# A nanobody against a Streptomyces anti-anti-sigma factor

The surface covered by this nanobody was a largely helical face of a Streptomyces anti-anti-sigma factor. Leucines and isoleucines formed a nonpolar patch there, bordered by small polar side chains and arginines. All structures and binding effects described here were computed, not measured.

Target sequence: MTMYDAVTTGDDASREPEPKQRESGADDAPSPVSRERRDGTELLTLSGDLDLDVVEEIVPVLEAALAAQSGGLVIDLSGVTFADSSALNMLLRTHARTKLYLGGPLQPVVRRLFEITGIESVLNLHDSAAAALEAAGRARP

Starting nanobody: QLQLVESGGGLVQAGGSMRLSCAASRNIGDYTVGWHRQAPGKQRELVAKIFLELIKYADSVKGRFTISRDNTKNTVYLQMNSLKVEDTAVYYCAAFSMAEDRRYWGQGTQVTVSS

Co-folded model of the target and the binder:
Amino acid sequence: MTMYDAVTTGDDASREPEPKQRESGADDAPSPVSRERRDGTELLTLSGDLDLDVVEEIVPVLEAALAAQSGGLVIDLSGVTFADSSALNMLLRTHARTKLYLGGPLQPVVRRLFEITGIESVLNLHDSAAAALEAAGRARP
Amino acid sequence: QLQLVESGGGLVQAGGSMRLSCAASRNIGDYTVGWHRQAPGKQRELVAKIFLELIKYADSVKGRFTISRDNTKNTVYLQMNSLKVEDTAVYYCAAFSMAEDRRYWGQGTQVTVSS
């Protein structure tokens, strides 16, 4: 039960006059996820439009990273051009399972979606993947 | 097109309680849904919103109002307790679709809190 969320951000009343068009590659889309390990910290780099189909491709990689991590996980979102509710739910579930550090900068559409949904109030967003990695390394015992 | 219909408004004495409902014409489980209000002569302001398990309230209603949803009925609720005269406003349901990048609004329901 989530009764009272701590932060009133002064708000999200902004309206968008037109939907943003999304670009996806037709047949040769680059991989939406890559994974590497740095000094005991798992790093996932996500890119492109993250919808349900793409999230299903990301989840196995995410699960492998979660099984391998020992003090947190960094996800670089700077290459993400759109995220739907399935992608945001994936981030929330990951946040519940480990210490999750997100690397920005968020592209404008994604930043707006984070603000409208309020998800930024619970996620640990940093200015860059490098900053997120530094924070994760500092928190290691 | 998504349609939102608010109900439950009316007249209530200060200190009383009231529950508003926002019924949607289709599944809105992946929408950000919220209640906004507009008092006479004032700008419309966010009261509460819900996205997945995340909930946010305006400072002026924290501890008195509770937003909830029932996805099996495509309905979002606002339980309002300890009502004050300052809560008098037209209350609007809004739902934001990330897929369409678009916000939908209901027609509004009047809440009047008498002293």

Residues are numbered sequentially along each chain, not by an antibody scheme. In the starting design, CDR2 laid F51, L52 and L54 across a patch that included target L88, L92 and I119, while K49 hydrogen-bonded to the target backbone. T32 of CDR1 and F96 of CDR3 met target I116, and binder M98 reached target L88 and L113. Binder E53 and D101 formed salt bridges with target R93 and R112, respectively.

Each mutant was compared with its parent, the best design up to that point.

## 1. L52A and D101W

Against the target, the L52A/D101W form was predicted to perform far worse than the parent. Binder L52 had rested on target N89 and L92, and D101 had paired with target R112. The mutant could not be placed reliably. A lost nonpolar contact, a lost charge or the bulk of tryptophan could each have been responsible.

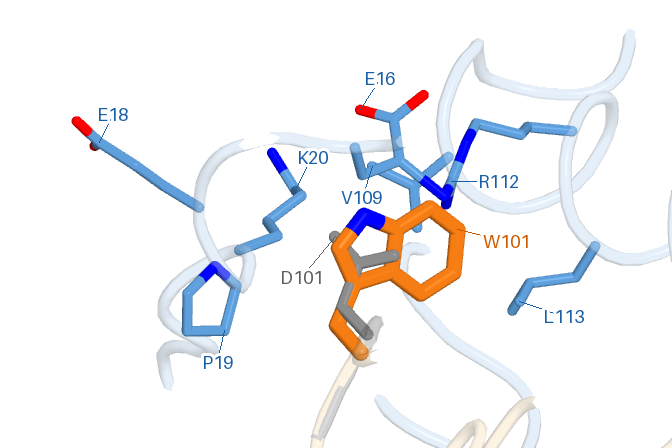
D101W is laid onto the parent's pose near target V109, R112 and L113, with the old side chain gray, the new one orange and target residues blue. Only one of the repeated predictions is pictured each time, with dashes for its possible hydrogen bonds; the text counts only contacts that most of the models share.

## 2. K56N

The K56N mutant looked like a better binder in the model and became the parent. In CDR2, lysine had made no steady contact, whereas asparagine hydrogen-bonded to target S121 in a shifted pose. The gain could have come from that bond or from removing a long, positively charged side chain.

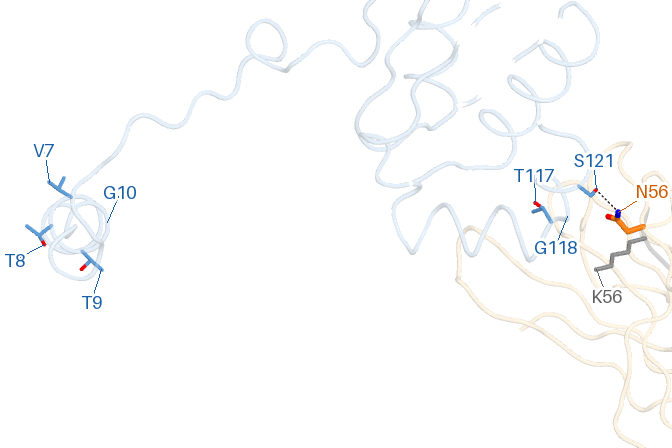
K56N is shown with target T117, G118 and S121.

## 3. L52F

With L52F, predicted binding improved, and the mutation was carried forward. Leucine at this CDR2 position had touched target N89 and L92; phenylalanine lay against S85 and N89. As the pose shifted, binder F51 gained target L92, while T32 lost target I116 and F96 lost target L113. The broad ring may have helped by reseating the loop on the helix.

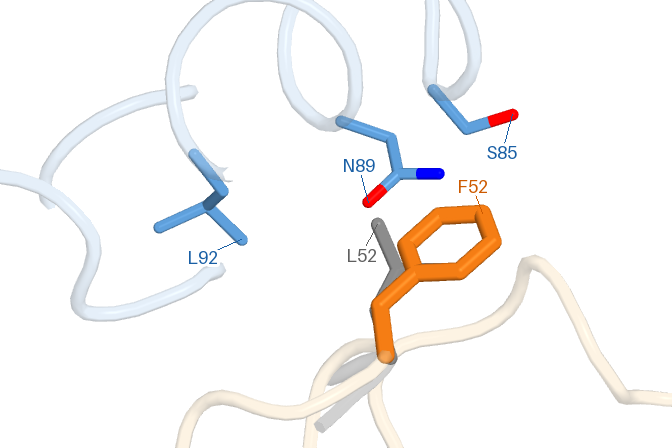
L52F is shown with target S85, N89 and L92.

## 4. D30T

In this binder, D30T sharply reduced modelled binding. The parent's CDR1 aspartate hydrogen-bonded to target S85, but threonine only grazed that serine, and the pose moved. A carboxylate is a good acceptor for a serine hydroxyl, and the shorter, neutral side chain was probably a poor substitute.

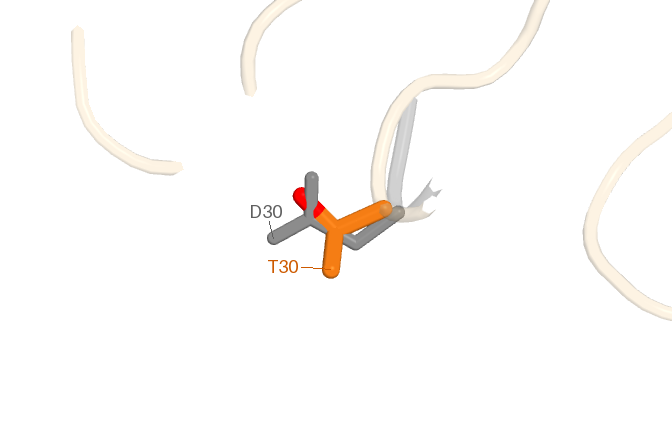
D30T is shown with the parent laid onto the new pose and no target residue near enough to draw.

## 5. F51M

With F51M on the binder, computed affinity fell far below the parent's. F51 had occupied the middle of the site, against target S85, L88, L92 and T117, and no dependable pose emerged for the mutant. Methionine is also nonpolar, so the site seemed to need the shape and rigidity of the ring as well.

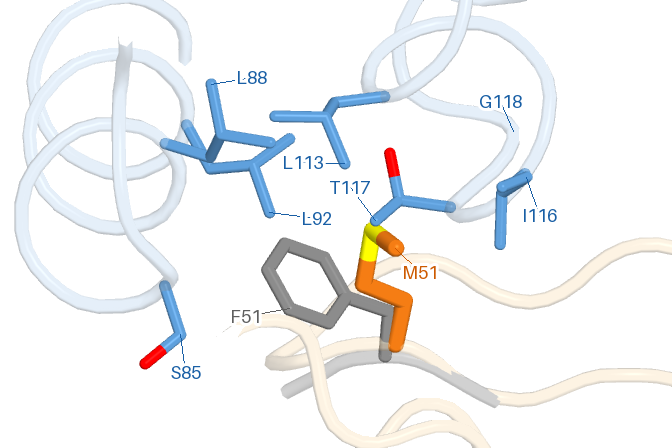
F51M is laid onto the parent's pose among target S85, L88, L92 and T117.

## 6. D30H

As a mutant of the parent, D30H was predicted to be a weaker binder. The hydrogen bond to target S85 gave way to a marginal contact. Histidine can form hydrogen bonds, but its ring apparently did not reproduce the geometry or charge of aspartate.

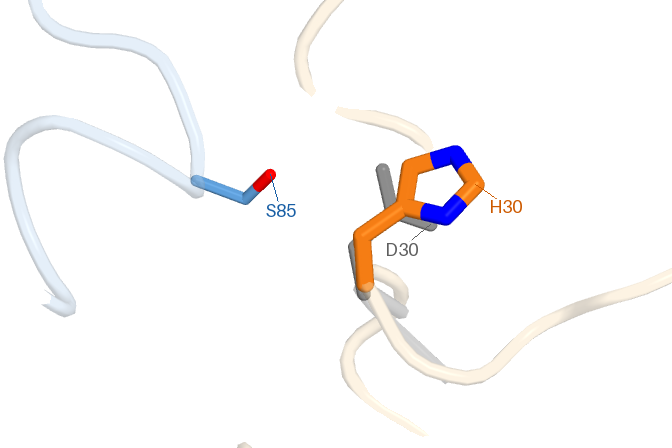
D30H is shown beside target S85.

## 7. N56I

The N56I form was predicted to perform on a par with the parent, which was retained. Isoleucine exchanged the hydrogen bond to target S121 for contact with G118, and the altered pose brought binder F51 against target I119. Either the new packing compensated, or the earlier gain at this position owed more to losing lysine than to acquiring asparagine.

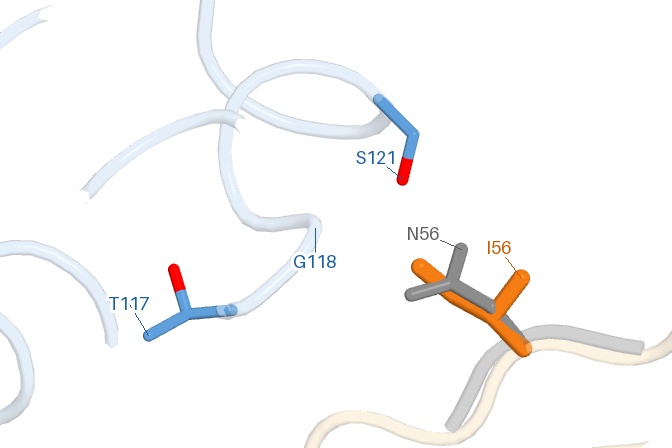
N56I is shown with target T117, G118 and S121.

## 8. L54V and M98F

The L54V/M98F mutant looked like a better binder in the calculation and became the new parent. In CDR2, the smaller valine kept target L92, I119 and V122 but gave up G118. In CDR3, phenylalanine preserved methionine's contacts with target D84, S85, L88 and L113 and added T117.

The pose also adjusted: binder D30 packed against target S85, T32 regained target I116, and F52 traded target S85 for L92. The nonpolar surfaces may have fitted more closely, although this mutant alone could not assign the gain to either mutation.

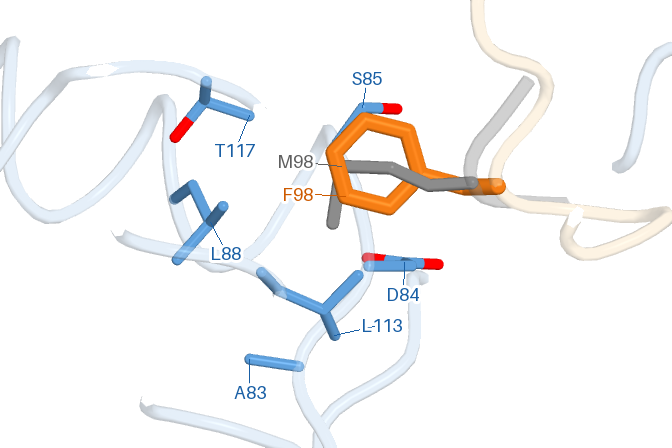
M98F is shown with the parent laid onto the new pose, near target D84, S85, L88, L113 and T117.

## 9. T32H and K49S

With T32H and K49S together, predicted binding deteriorated greatly. In CDR1, histidine kept target T117 but lost I116. In CDR2, serine made no steady contact, probably being too short to reach the backbone of target E115 and I116 as lysine had. In the shifted pose, binder V54 also lost target I119, and N56 lost its bond to target S121. The two mutations' effects could not be separated.

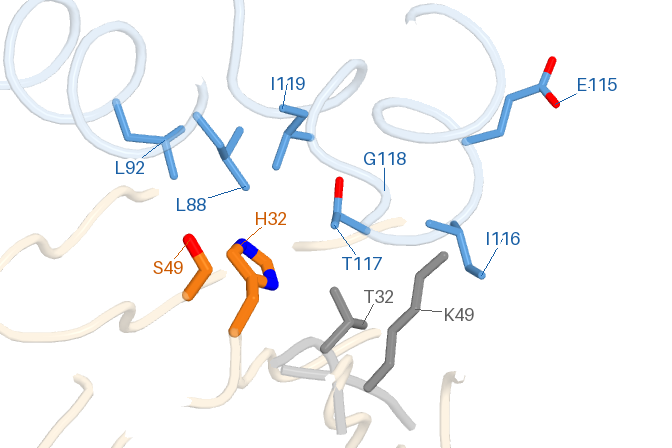
T32H and K49S are shown with target E115, I116, T117 and I119.

## 10. A99K

In this binder, A99K did not appreciably alter modelled binding and was not kept. Although the pose moved, neither side chain at this CDR3 position engaged the target steadily, which probably explained the tolerance for added length and charge.

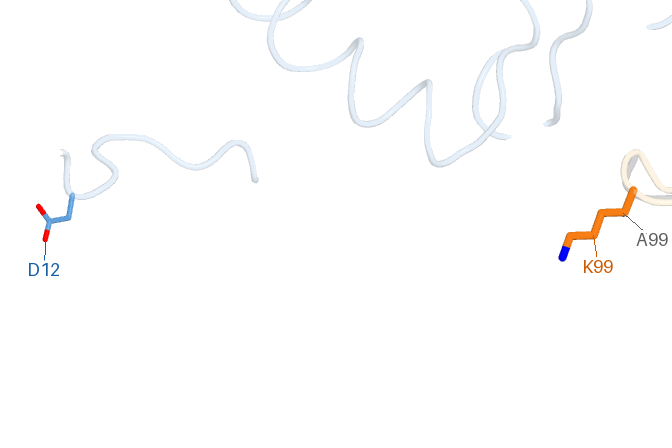
A99K is shown with target D12.

## 11. T32V

With T32V on the binder, computed affinity roughly matched the parent's, and threonine stayed. Valine, nearly identical in shape, kept the contacts with target I116 and T117, suggesting that the hydroxyl was dispensable. A shift in pose brought binder E53 onto target L92 and separated D30 from target S85, so that hydrogen bond was not required in every setting.

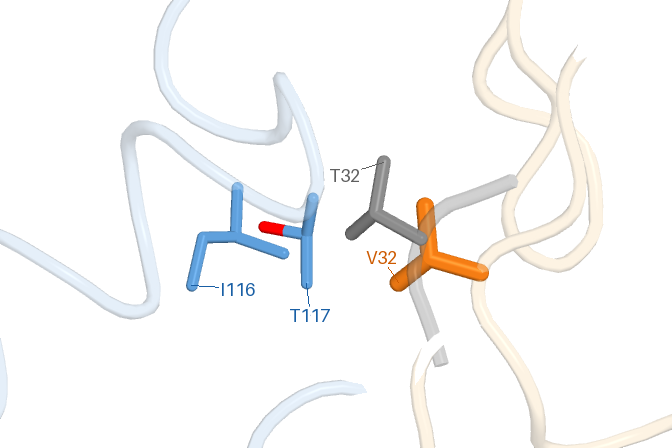
T32V is shown against target I116 and T117.

## 12. F51S and E100T

The F51S/E100T mutant was predicted to be a far weaker binder than the parent. It had no reliable pose. E100 in CDR3 had made no steady contact, whereas F51 had touched target S85, L88, L92, T117 and I119. Loss of the ring was the likelier cause, in keeping with F51M, though E100T was not tested alone.

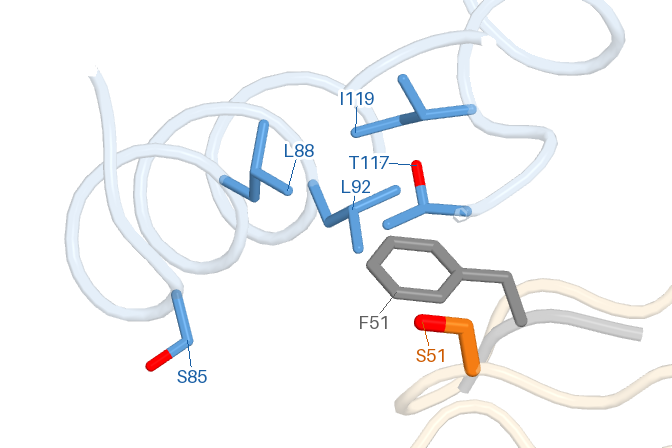
F51S is shown with target S85, L88, L92, T117 and I119.

## 13. F98M

Against the target, the F98M reversion was expected to perform about as well as the parent, and F98 was retained. Methionine still covered target D84, S85, L88 and L113 but not T117, and binder T32 lost target I116. Either large nonpolar residue seemed adequate. Since this mutant kept V54, it pointed to L54V as the main source of the gain in mutant 8.

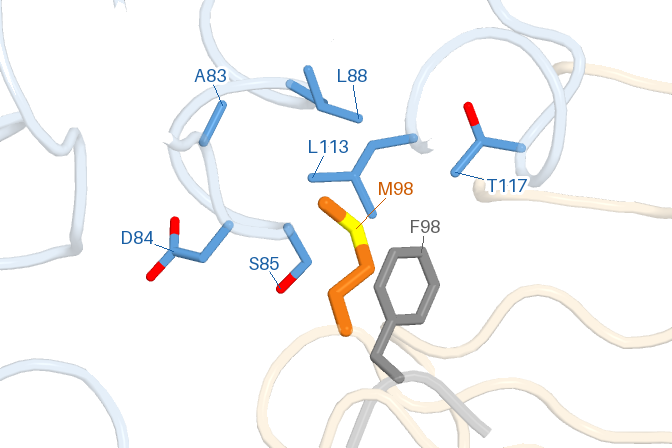
F98M is shown with target D84, S85, L88, L113 and T117.

## 14. R103N

In the model, R103N looked like neither a better nor a worse binder, and the parent stood. The CDR3 arginine had leaned on target Y4, in a loop outside the helical patch. Asparagine found no steady partner in the shifted pose, so this peripheral contact appeared to contribute little.

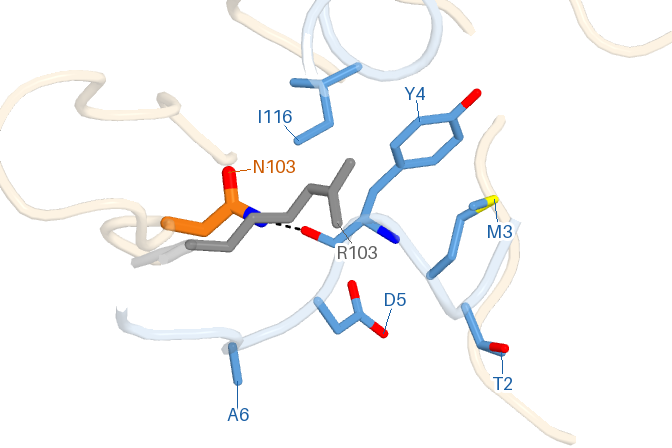
R103N is shown near target M3, Y4, D5 and I116.

## 15. T32L

With T32L, predicted binding deteriorated steeply. Leucine still touched target I116 and T117, but the pose changed. Binder D30 lost both its bond to and its packing against target S85, and F96 lost target L113, although V54 gained target G118. Because valine had been tolerated even without the D30 contacts, leucine's extra bulk was the more plausible problem.

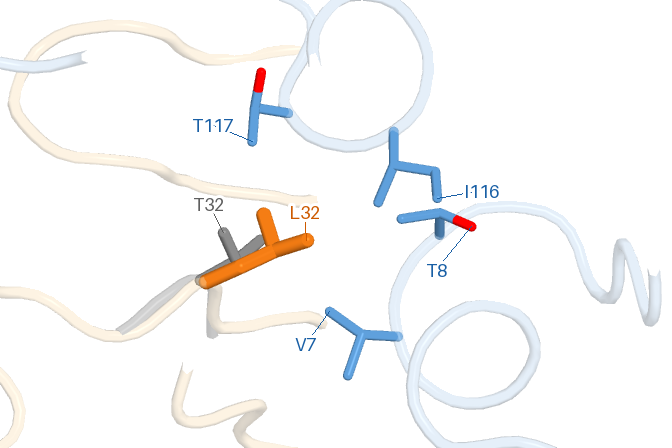
T32L is shown with the parent laid onto the new pose, near target V7, T8, I116 and T117.

## 16. N56I and R103E

Together, N56I and R103E left modelled binding essentially unchanged, and neither was adopted. Isoleucine lost the hydrogen bond to target S121, merely brushing it and G118, while glutamate lost arginine's contact with target Y4. In the new pose, binder E53 met target L92 and V54 met target G118. Both mutated positions again appeared permissive.

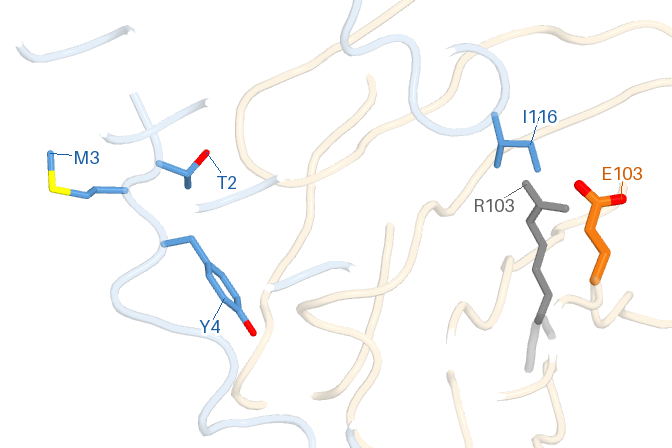
R103E is shown near target T2, M3, Y4 and I116.

## 17. E53P

With E53P on the binder, computed affinity dropped far below the parent's. The salt bridge to target R93 disappeared, and proline scarcely reached L92. As the pose moved, binder F52 lost target N89 and D30 lost target S85, while N56 gained target G118. Proline both removes the charge and constrains the backbone, so distortion of CDR2 may have added to the cost.

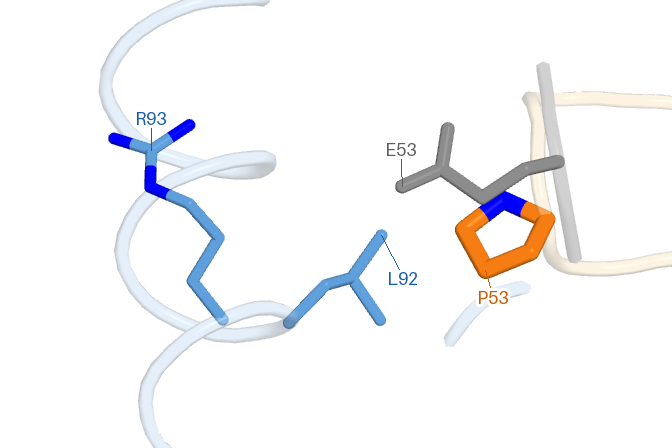
E53P is shown with target L92 and R93.

## 18. F51Q and E53Y

As a mutant of the parent, F51Q/E53Y was predicted to be a much weaker binder. It replaced the central ring with a polar amide and removed the charge that had paired with target R93. No trustworthy pose was found. Either change could have contributed, given the earlier mutants at both positions.

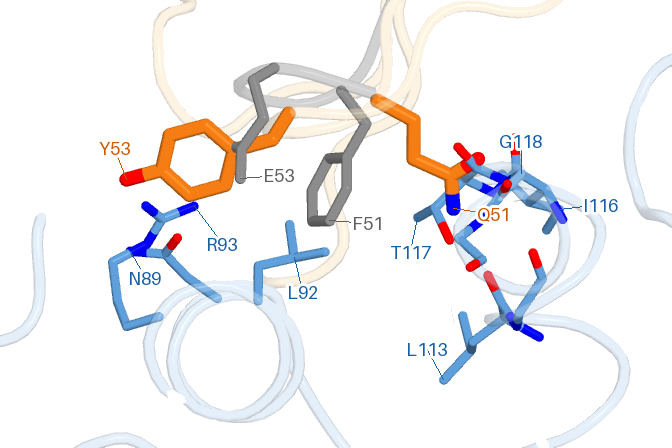
F51Q and E53Y are laid onto the parent's pose near target N89, L92, R93, T117 and I119.

## What the target favored

The best design was mutant 8, which carried L52F, L54V, K56N and M98F. It had a confidently modelled interface and was predicted to bind far better than the starting nanobody.

Final sequence: QLQLVESGGGLVQAGGSMRLSCAASRNIGDYTVGWHRQAPGKQRELVAKIFFEVINYADSVKGRFTISRDNTKNTVYLQMNSLKVEDTAVYYCAAFSFAEDRRYWGQGTQVTVSS

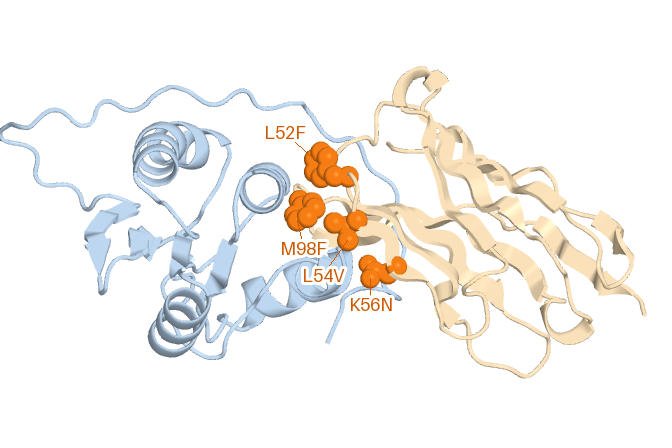
The final complex is shown with the target pale blue, the binder pale orange and the side chains that differ from the start as orange spheres.

The predictions favored a nonpolar core built mainly from CDR2: phenylalanine at binder position 51 over target L88, L92, T117 and I119, another phenylalanine at 52 against target N89 and L92, and a compact valine at 54. In CDR3, position 98 accepted either phenylalanine or methionine. In CDR1, position 32 suited a small branched residue, threonine or valine.

Around this core, they favored aspartate at binder position 30 near target S85 and glutamate at 53 opposite target R93. Binder K49, bonded to the target backbone, and D101, paired with target R112, also seemed worth keeping, although each was changed only in a double mutant. Position 56 did as well with isoleucine as with the asparagine that had improved on lysine, and positions 99 and 103 tolerated the substitutions tried.

The predictions argued against removing the ring at binder position 51, enlarging 32, placing proline at 53, or exchanging D30 for threonine or histidine.